# Mutating an antibody Fv against a Leptospira interrogans restriction endonuclease

The starting design is an antibody Fv modelled against a restriction endonuclease from Leptospira interrogans, possibly a single domain of it. All structures and binding effects described here are computed, not measured.

Target: MENFGFERLLKNLFIKLGSRETKIVPRSKDKGSDLIVEFYIFDIVPVQISVQAKHWNESNPVKREEIEQLKTGIESDGTNYGLFITSGIYTQEAMDYVEQLYTEGIIIHLIDGLQLSSLLFKESVFDLT

Starting design: VH: EVQLVQSGAEVKKPGESLKISCKGSGYTFTNYYIHWVRQAPGQRLEWMGSINANKGVPAYNQKFKDRFVFSLDTSVSTAYLQISSLKAEDTAVYYCARGRLTTMEYWGQGTTVTVSS VL: DIQMTQSPSSVSASVGDRVTITCSASQGIYDNLNWYQQKPGKAPKLLIYHADRLQSGVPSRFSGSGSGTDFTLTISSLQPEDFATYYCQYDGFKSSTFGGGTKLEIK

Structure prediction before any mutation:
């Protein structure tokens, strides 16, 4: 229901992680990624990442077809890497597909709900007081 | 120093074609987007589209998907805007701009195009 | 397509005045709103990006605010070099629309 709230949370996380620019992509006819993020390696080399995000629980795991959408988004966006983030989990087929894509030179990293929660806590993105 | 230098002014007749160049220097050309923005005399700025200099993937504003072609020559760090079948309403200043993702921080000086009979 | 409505179309003000320019989007655009200054014969200059972030080298008298559909550029104390045309821009990655501009003139 609150995908805008989730995407805004992730933007704040990326800013706290040191992104130089993070853009939330409005959903219109475009089937690209939800966010585009830029980091600098050594403050010199920009790295551009296409991010797909799902605010799903563990009863709705991310499947291979969602990873395929991110793959298409990397190509359409013209970025270097993909990052998939869920508040839930991934199917084995999705994880296997990511490994297959790696052998084809397409790099996608997966973050599940546990890893996301750890990052949010560590970076104090969420002030609950 | 980041610079974008555009080719010089053009005076053309309807039906002709032209190709505007935008040469980037002082940065890694292939790590950024090049945007094209048009401004007709006395009018607002119009975003025409962008091209990712790494993969050469253009995205066009729907208004400009016909007759306007973005291209690159990464060997000389140059983006191009090609306009075919010129019309009088194509009279404008054409800017290129470098975007990190979207934010157009660095702009070329503009190329004035005049299309008249 | 997202339409950007900018107001006023022109404003006459004196050095030292506080000036406010507004921009409205036809639908929600998050914080995907930039502000530019353009002087005659010159390329636009980025002032504010992501609605409220000041571009490096831009004086702190410029500020931006808003999110969703309604956005504001404020110049807290007008200087002689601020007389120009100001544009807002929806900048949504691969989709962009500029406002109609606000011409800021000396009174």
């Amino acid at each position: 229901m609150e995908n805008f709230g989730f995407e805004r949370l992730l933007k704040n996380l990326f800013i706290k992680l040191g992104s130089r620019e993070t853009k939330i992509v409005p959903r219109s006819k475009d089937k690209g990624s939800d966010l585009i993020v830029e980091f600098y390696i050594f403050d010199i080399v920009p790295v551009q990442i296409s991010v797909q995000a799902k605010h799903w629980n563990e009863s709705n795991p991310v499947k291979r077809e969602e990873i395929e959408q991110l793959k298409t988004g990397i190509e359409s966006d013209g970025t270097n890497y993909g990052l998939f983030i869920t508040s839930g989990i991934y199917t084995q087929e999705a994880m296997d597909y990511v490994e297959q894509l790696y052998t084809e030179g397409i790099i996608i990293h997966l973050i599940d709900g546990l890893q996301l929660s750890s990052l949010l806590f560590k970076e104090s993105v969420f002030d609950l007081t | 120093e980041v610079q974008l230098v555009q080719s010089g002014a053009e005076v053309k007749k309807p039906g002709e074609s032209l190709k505007i160049s935008c040469k980037g220097s002082g940065y890694t050309f292939t790590n950024y987007y090049i945007h094209w923005v048009r401004q007709a005399p006395g009018q607002r700025l119009e975003w025409m589209g962008s091209i990712n200099a790494n993969k050469g993937v253009p995205a066009y504003n729907q208004k400009f998907k016909d007759r306007f072609v973005f291209s690159l020559d990464t060997s000389v760090s140059t983006a191009y805007l090609q306009i075919s079948s010129l019309k009088a309403e194509d009279t404008a200043v054409y800017y290129c701009a470098r975007g990190r993702l979207t934010t157009m921080e660095y702009w070329g000086q503009g190329t004035t195009v005049t299309v008249s009979s | 397509d997202i339409q950007m409505t900018q107001s006023p179309s022109s404003v006459s003000a004196s050095v030292g005045d506080r000036v406010t320019i507004t921009c409205s989007a036809s639908q929600g655009i998050y914080d995907n709103l930039n502000w530019y200054q353009q002087k005659p014969g010159k390329a636009p200059k980025l002032l504010i990006y992501h609605a409220d972030r000041l571009q490096s080298g831009v004086p702190s008298r410029f500020s931006g605010s808003g999110s969703g559909t309604d956005f504001t550029l404020t110049i807290s104390s007008l200087q002689p070099e601020d007389f120009a045309t100001y544009y807002c821009q929806y900048d949504g990655f691969k989709s962009s629309t500029f406002g109609g501009g606000t011409k800021l003139e000396i009174k």

Numbering is sequential along each chain; H: and L: mark the heavy and light chains, and unprefixed residues are the target's. CDR-H3 lies against the target's strands, with H:Leu101 packed among Glu21, Ile36, Val37, Glu38 and Gln48. CDR-H2 meets the loop at Gly78, CDR-L1 reaches Lys11 and Lys23, and CDR-L3 spans Pro26 to Asp77. Each variant is built on and compared with the best design so far, called the template.

(1) H:Tyr32 to Trp with L:Asp31 to Lys is predicted to bind much more weakly. The template's tyrosine hydrogen-bonds to Tyr40 and its aspartate pairs with Lys11. The variant cannot be placed reliably, but losing the hydroxyl and facing Lys11 with another positive charge are both plausible costs.

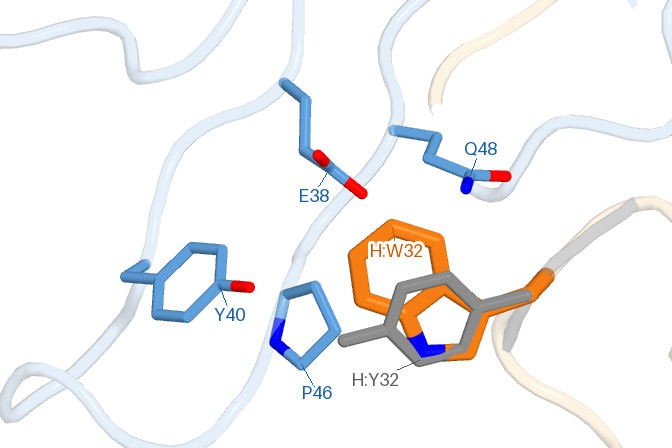
H:Tyr32 to Trp on the template's pose near Tyr40 and Pro46, with the old side chain gray, the new orange and target residues blue. Only one of the repeated predictions is pictured each time, with dashes for its possible hydrogen bonds; a bond that most other predictions lack is treated as absent in the text.

(2) H:Ile34 to Met with L:Tyr30 to Asp leaves predicted binding about the same, and the template stays. Neither residue at H:34 holds a contact. L:Asp30 trades packing on Phe4, Ile24 and Pro26 for salt bridges to Arg8 and Lys11, perhaps an even exchange.

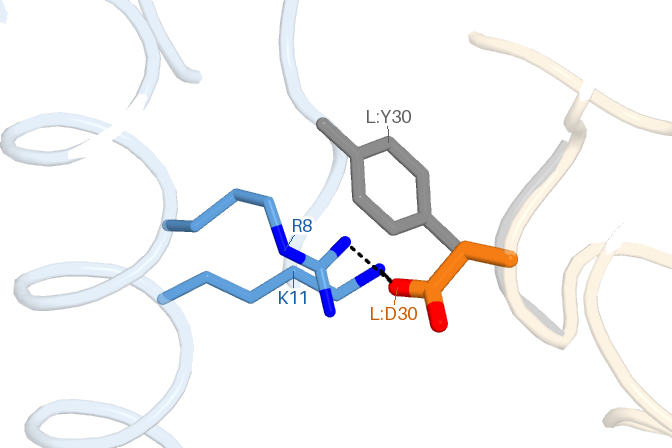
L:Tyr30 to Asp beside Arg8 and Lys11, with the old binder laid onto the new pose.

(3) H:Leu101 to Arg with L:Gly92 to Ile underperforms badly in silico. No dependable pose emerges. Arginine may be too long and polar for the leucine's site, while isoleucine adds bulk where glycine only grazes Pro26.

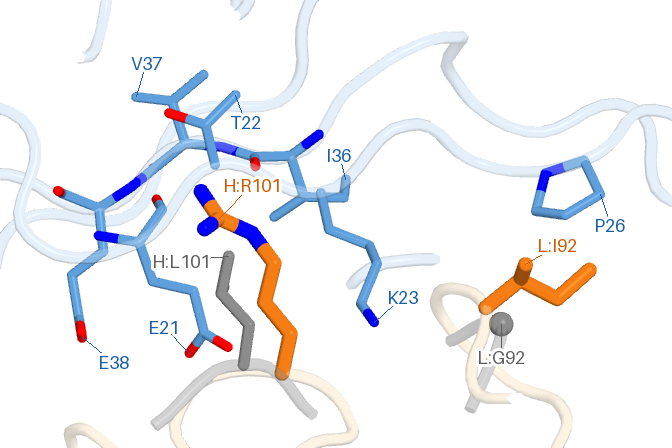
H:Leu101 to Arg and L:Gly92 to Ile on the template's pose, near Glu21, Pro26 and Ile36.

(4) H:Asn54 to Leu with L:Tyr30 to Asp is predicted to bind more tightly and becomes the template. L:Asp30 again gives up aromatic packing and pairs with Lys11, and L:Lys94 gains a salt bridge to Asp77, although CDR-H3 loses hydrogen bonds to Glu21. H:54 makes no steady contact before or after, so the contacts do not explain the advantage over variant 2.

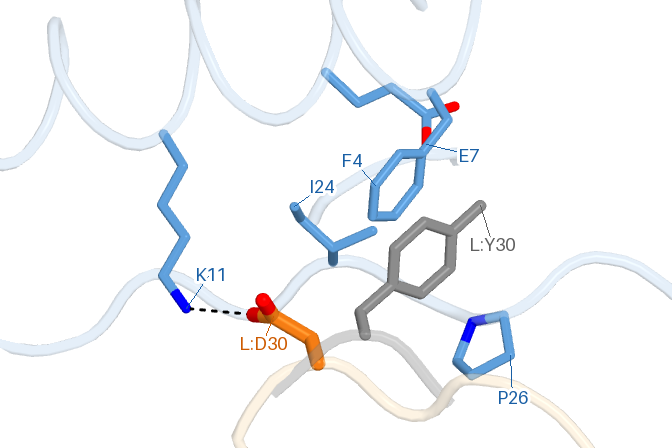
L:Tyr30 to Asp near Phe4, Lys11, Ile24 and Pro26.

(5) H:Ala53 to Thr with L:Phe93 to Ile is expected to hurt greatly. The alanine has no stable contact, whereas the phenylalanine rests on Ile36 and Asp77. Isoleucine may cover that surface poorly, though the variant's pose is too uncertain to tell.

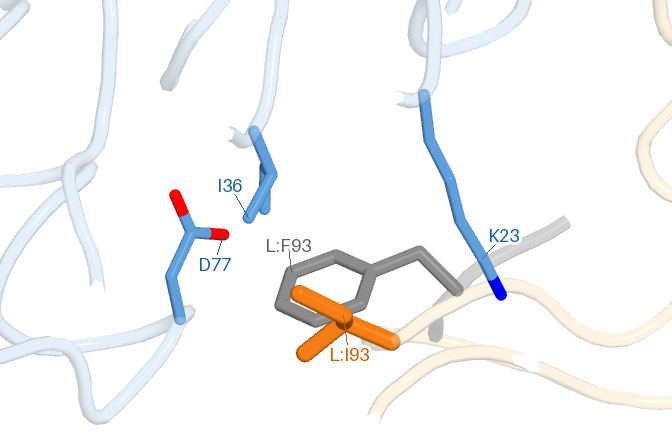
L:Phe93 to Ile near Lys23, Ile36 and Asp77.

(6) With L:Gln27 to Met and L:Asp30 to Ile, predicted binding is far weaker. Methionine loses the glutamine's marginal touch on Pro26 and Arg27. Isoleucine packs on Ile24 but forfeits the Lys11 salt bridge, so it may offer neither the aspartate's charge nor the original tyrosine's broad packing.

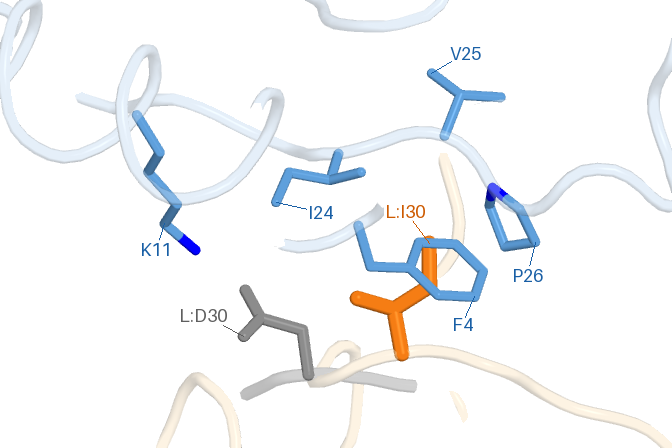
L:Asp30 to Ile near Lys11, Ile24 and Pro26.

(7) L:Tyr90 to Lys with L:Asp91 to Arg underperforms severely in silico. In the template, the tyrosine lies on Pro26 and the aspartate holds Lys23 by a salt bridge and a backbone hydrogen bond. Two positive side chains near that lysine probably repel it, but no trustworthy pose confirms this.

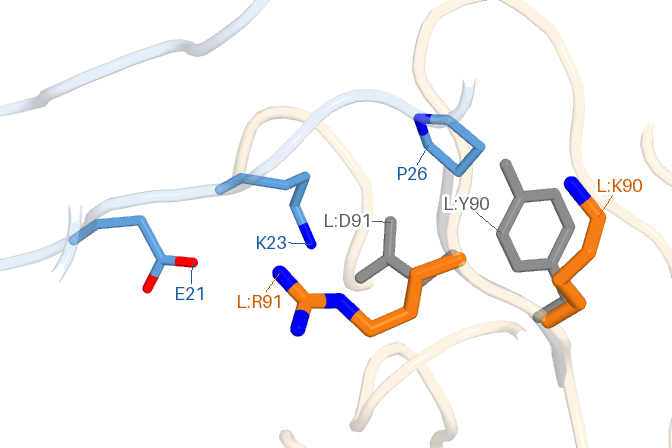
L:Tyr90 to Lys and L:Asp91 to Arg on the template's pose, near Glu21, Lys23 and Pro26.

(8) L:Asp30 to Asn with L:Phe93 to Ile is predicted to bind far more weakly. The complex is unresolved, but neutral asparagine cannot form the Lys11 salt bridge, and the ring on Ile36 is gone. The resemblance to variant 5 casts suspicion on L:Ile93 without isolating it.

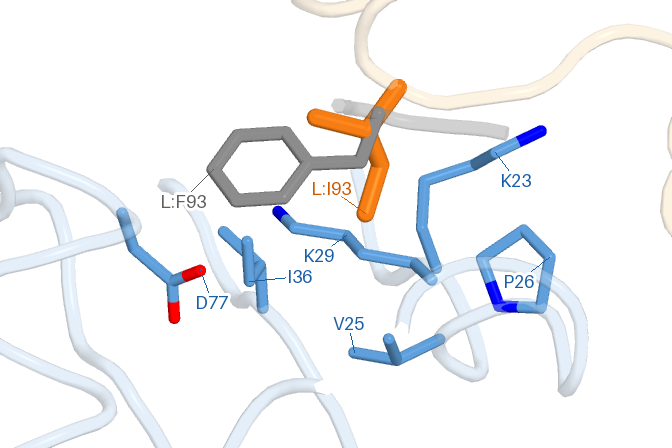
L:Phe93 to Ile near Val25, Ile36 and Asp77.

(9) H:Val57 to Lys with L:Phe93 to Arg is expected to hurt substantially. The valine packs on Ser76 and Gly78, the phenylalanine on Ile36 and Asp77. Their charged replacements yield no reliable pose, suggesting that nearby Asp77 does not compensate for lost nonpolar packing.

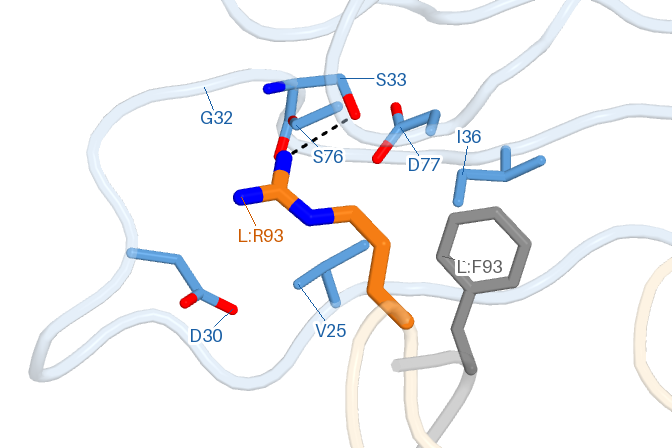
L:Phe93 to Arg near Val25, Ile36 and Asp77.

(10) H:Asn52 to Ser with L:Phe93 to Trp outperforms the template in silico and replaces it. Serine keeps the hydrogen bond to the Gly78 backbone and now packs on that residue, while the larger indole adds Val25 to the Ile36 and Asp77 contacts. The pose shifts, bringing H:Tyr32 onto Tyr40 and Pro46 but breaking a salt bridge between H:Arg100 and Glu38. Either mutation could be responsible.

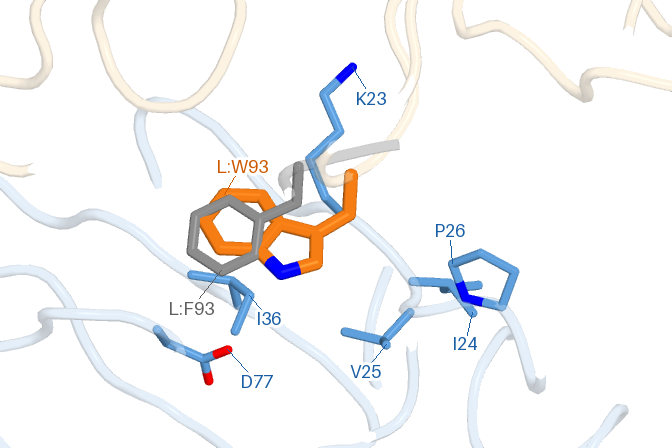
L:Phe93 to Trp near Val25, Ile36 and Asp77.

(11) H:Asn31 to Gln with H:Thr102 to Lys makes predicted binding much weaker. The asparagine sits on Pro46, and the threonine hydrogen-bonds to both Glu21 and Lys23. The variant finds no convincing placement; a long cationic side chain may fit poorly beside Lys23.

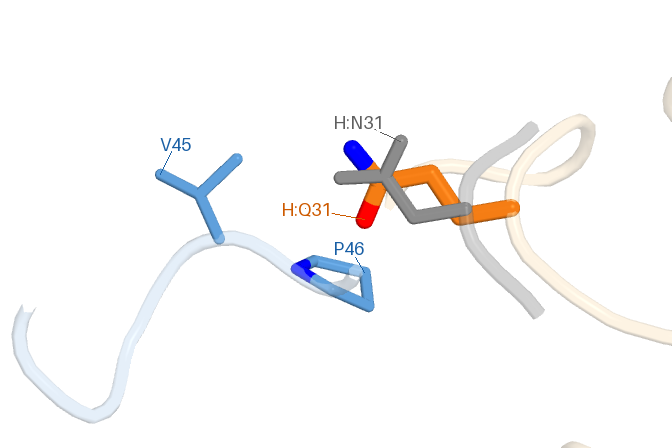
H:Asn31 to Gln beside Val45 and Pro46.

(12) H:Tyr33 to Gly with H:Lys55 to Arg underperforms by a wide margin in silico. Glycine loses the tyrosine's packing on Gln48 and its hydrogen bond to the Asp77 backbone. Arginine bonds to the backbone of Gly78, where lysine reached that of Thr79. The pose moves and H:Asn31 and H:Tyr32 lose contacts, suggesting that H:Tyr33 helps seat CDR-H1.

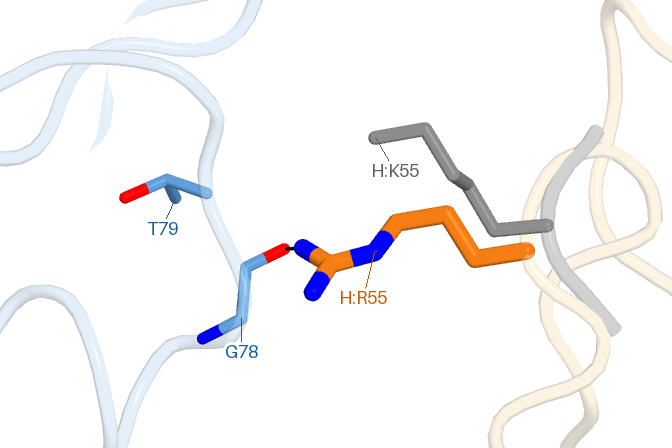
H:Lys55 to Arg beside Gly78 and Thr79, with the old binder laid onto the new pose.

(13) H:Arg100 to Glu with L:Asn32 to Asp is predicted to bind more tightly and is carried forward. Glutamate removes a positive charge beside Arg20, packs on Arg20, Glu38 and Tyr40, and hydrogen-bonds to Tyr40, though it now sits near the like-charged Glu38. Aspartate turns a hydrogen bond with Lys23 into salt bridges with Lys11 and Lys23. Better charge matching is the likely cause, with each mutation's share unknown.

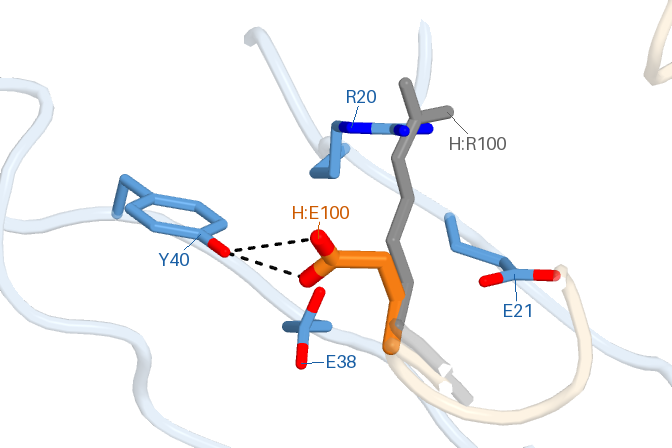
H:Arg100 to Glu among Arg20, Glu21, Glu38 and Tyr40.

(14) H:Leu54 to Ala with H:Thr102 to Ser is expected to hurt considerably. The leucine packs on Asn80 in this template, a contact alanine lacks. Serine keeps only a backbone hydrogen bond to Glu21 and loses Lys23, perhaps because threonine's methyl supplies packing and orients the hydroxyl.

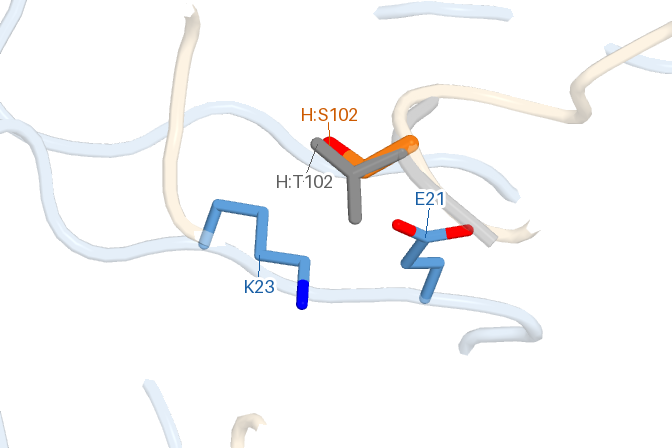
H:Thr102 to Ser beside Glu21 and Lys23.

(15) For H:Tyr33 to Asn with H:Lys55 to Ser, the prediction is much weaker binding. Both shorter side chains lose hold of the target, giving up Gln48 and the stretch from Asp77 to Thr79. As in variant 12, the pose shifts and neighbouring CDR-H1 contacts disappear, consistent with a need for the tyrosine's reach.

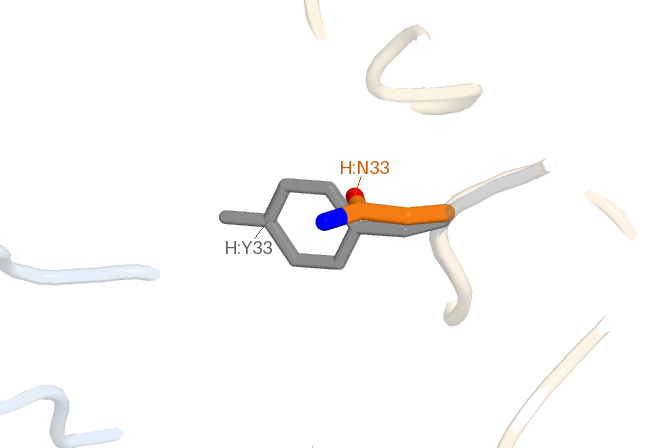
H:Tyr33 to Asn, with the old binder laid onto the new pose and no target residue close enough to draw.

(16) H:Leu101 to Arg with L:Tyr90 to Trp underperforms heavily in silico. The tyrosine only brushes Pro26, whereas the leucine is extensively packed. As in variant 3, no credible pose results, which points tentatively to the shared arginine despite the nearby Glu21 and Glu38.

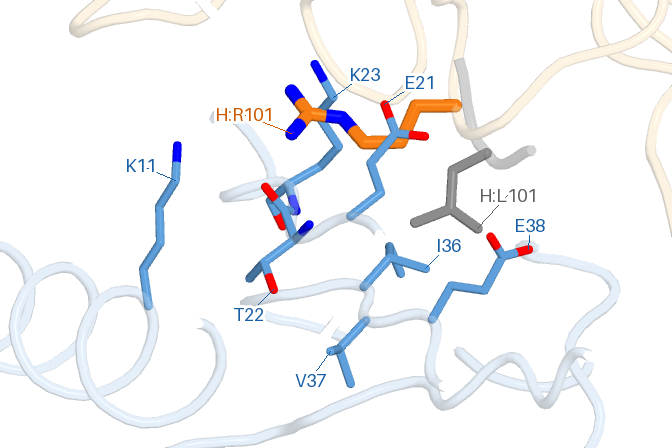
H:Leu101 to Arg on the template's pose, near Glu21, Ile36 and Glu38.

The best design is variant 13, which has a confidently modelled interface and far outperforms the start in silico. It carries H:Asn52 to Ser, H:Asn54 to Leu, H:Arg100 to Glu, L:Tyr30 to Asp, L:Asn32 to Asp and L:Phe93 to Trp.

Final design: VH: EVQLVQSGAEVKKPGESLKISCKGSGYTFTNYYIHWVRQAPGQRLEWMGSISALKGVPAYNQKFKDRFVFSLDTSVSTAYLQISSLKAEDTAVYYCARGELTTMEYWGQGTTVTVSS VL: DIQMTQSPSSVSASVGDRVTITCSASQGIDDDLNWYQQKPGKAPKLLIYHADRLQSGVPSRFSGSGSGTDFTLTISSLQPEDFATYYCQYDGWKSSTFGGGTKLEIK

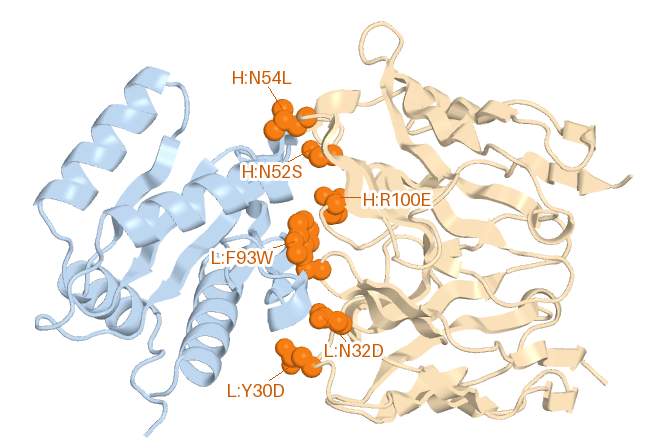
The whole final complex, with the target pale blue, the binder pale orange and side chains that differ from the start as orange spheres.

Because every variant pairs two mutations, the preferences at single positions are inferences. The predictions favor aspartates at L:30, L:31, L:32 and L:91 facing Arg8, Lys11 and Lys23, and glutamate at H:100 by Arg20 and Tyr40. They favor leucine at H:101 against the strands, threonine at H:102 bridging Glu21 and Lys23, and a large aromatic at L:93 over Val25, Ile36 and Asp77. Tyrosines at H:32 and H:33 supply packing and hydrogen bonds, while H:Ser52, H:Leu54 and H:Lys55 line the loop from Gly78 to Asn80. The predictions argue against positive charges near Lys11 and Lys23, arginine at H:101, nonaromatic residues at L:93, and smaller side chains at H:33 or H:102.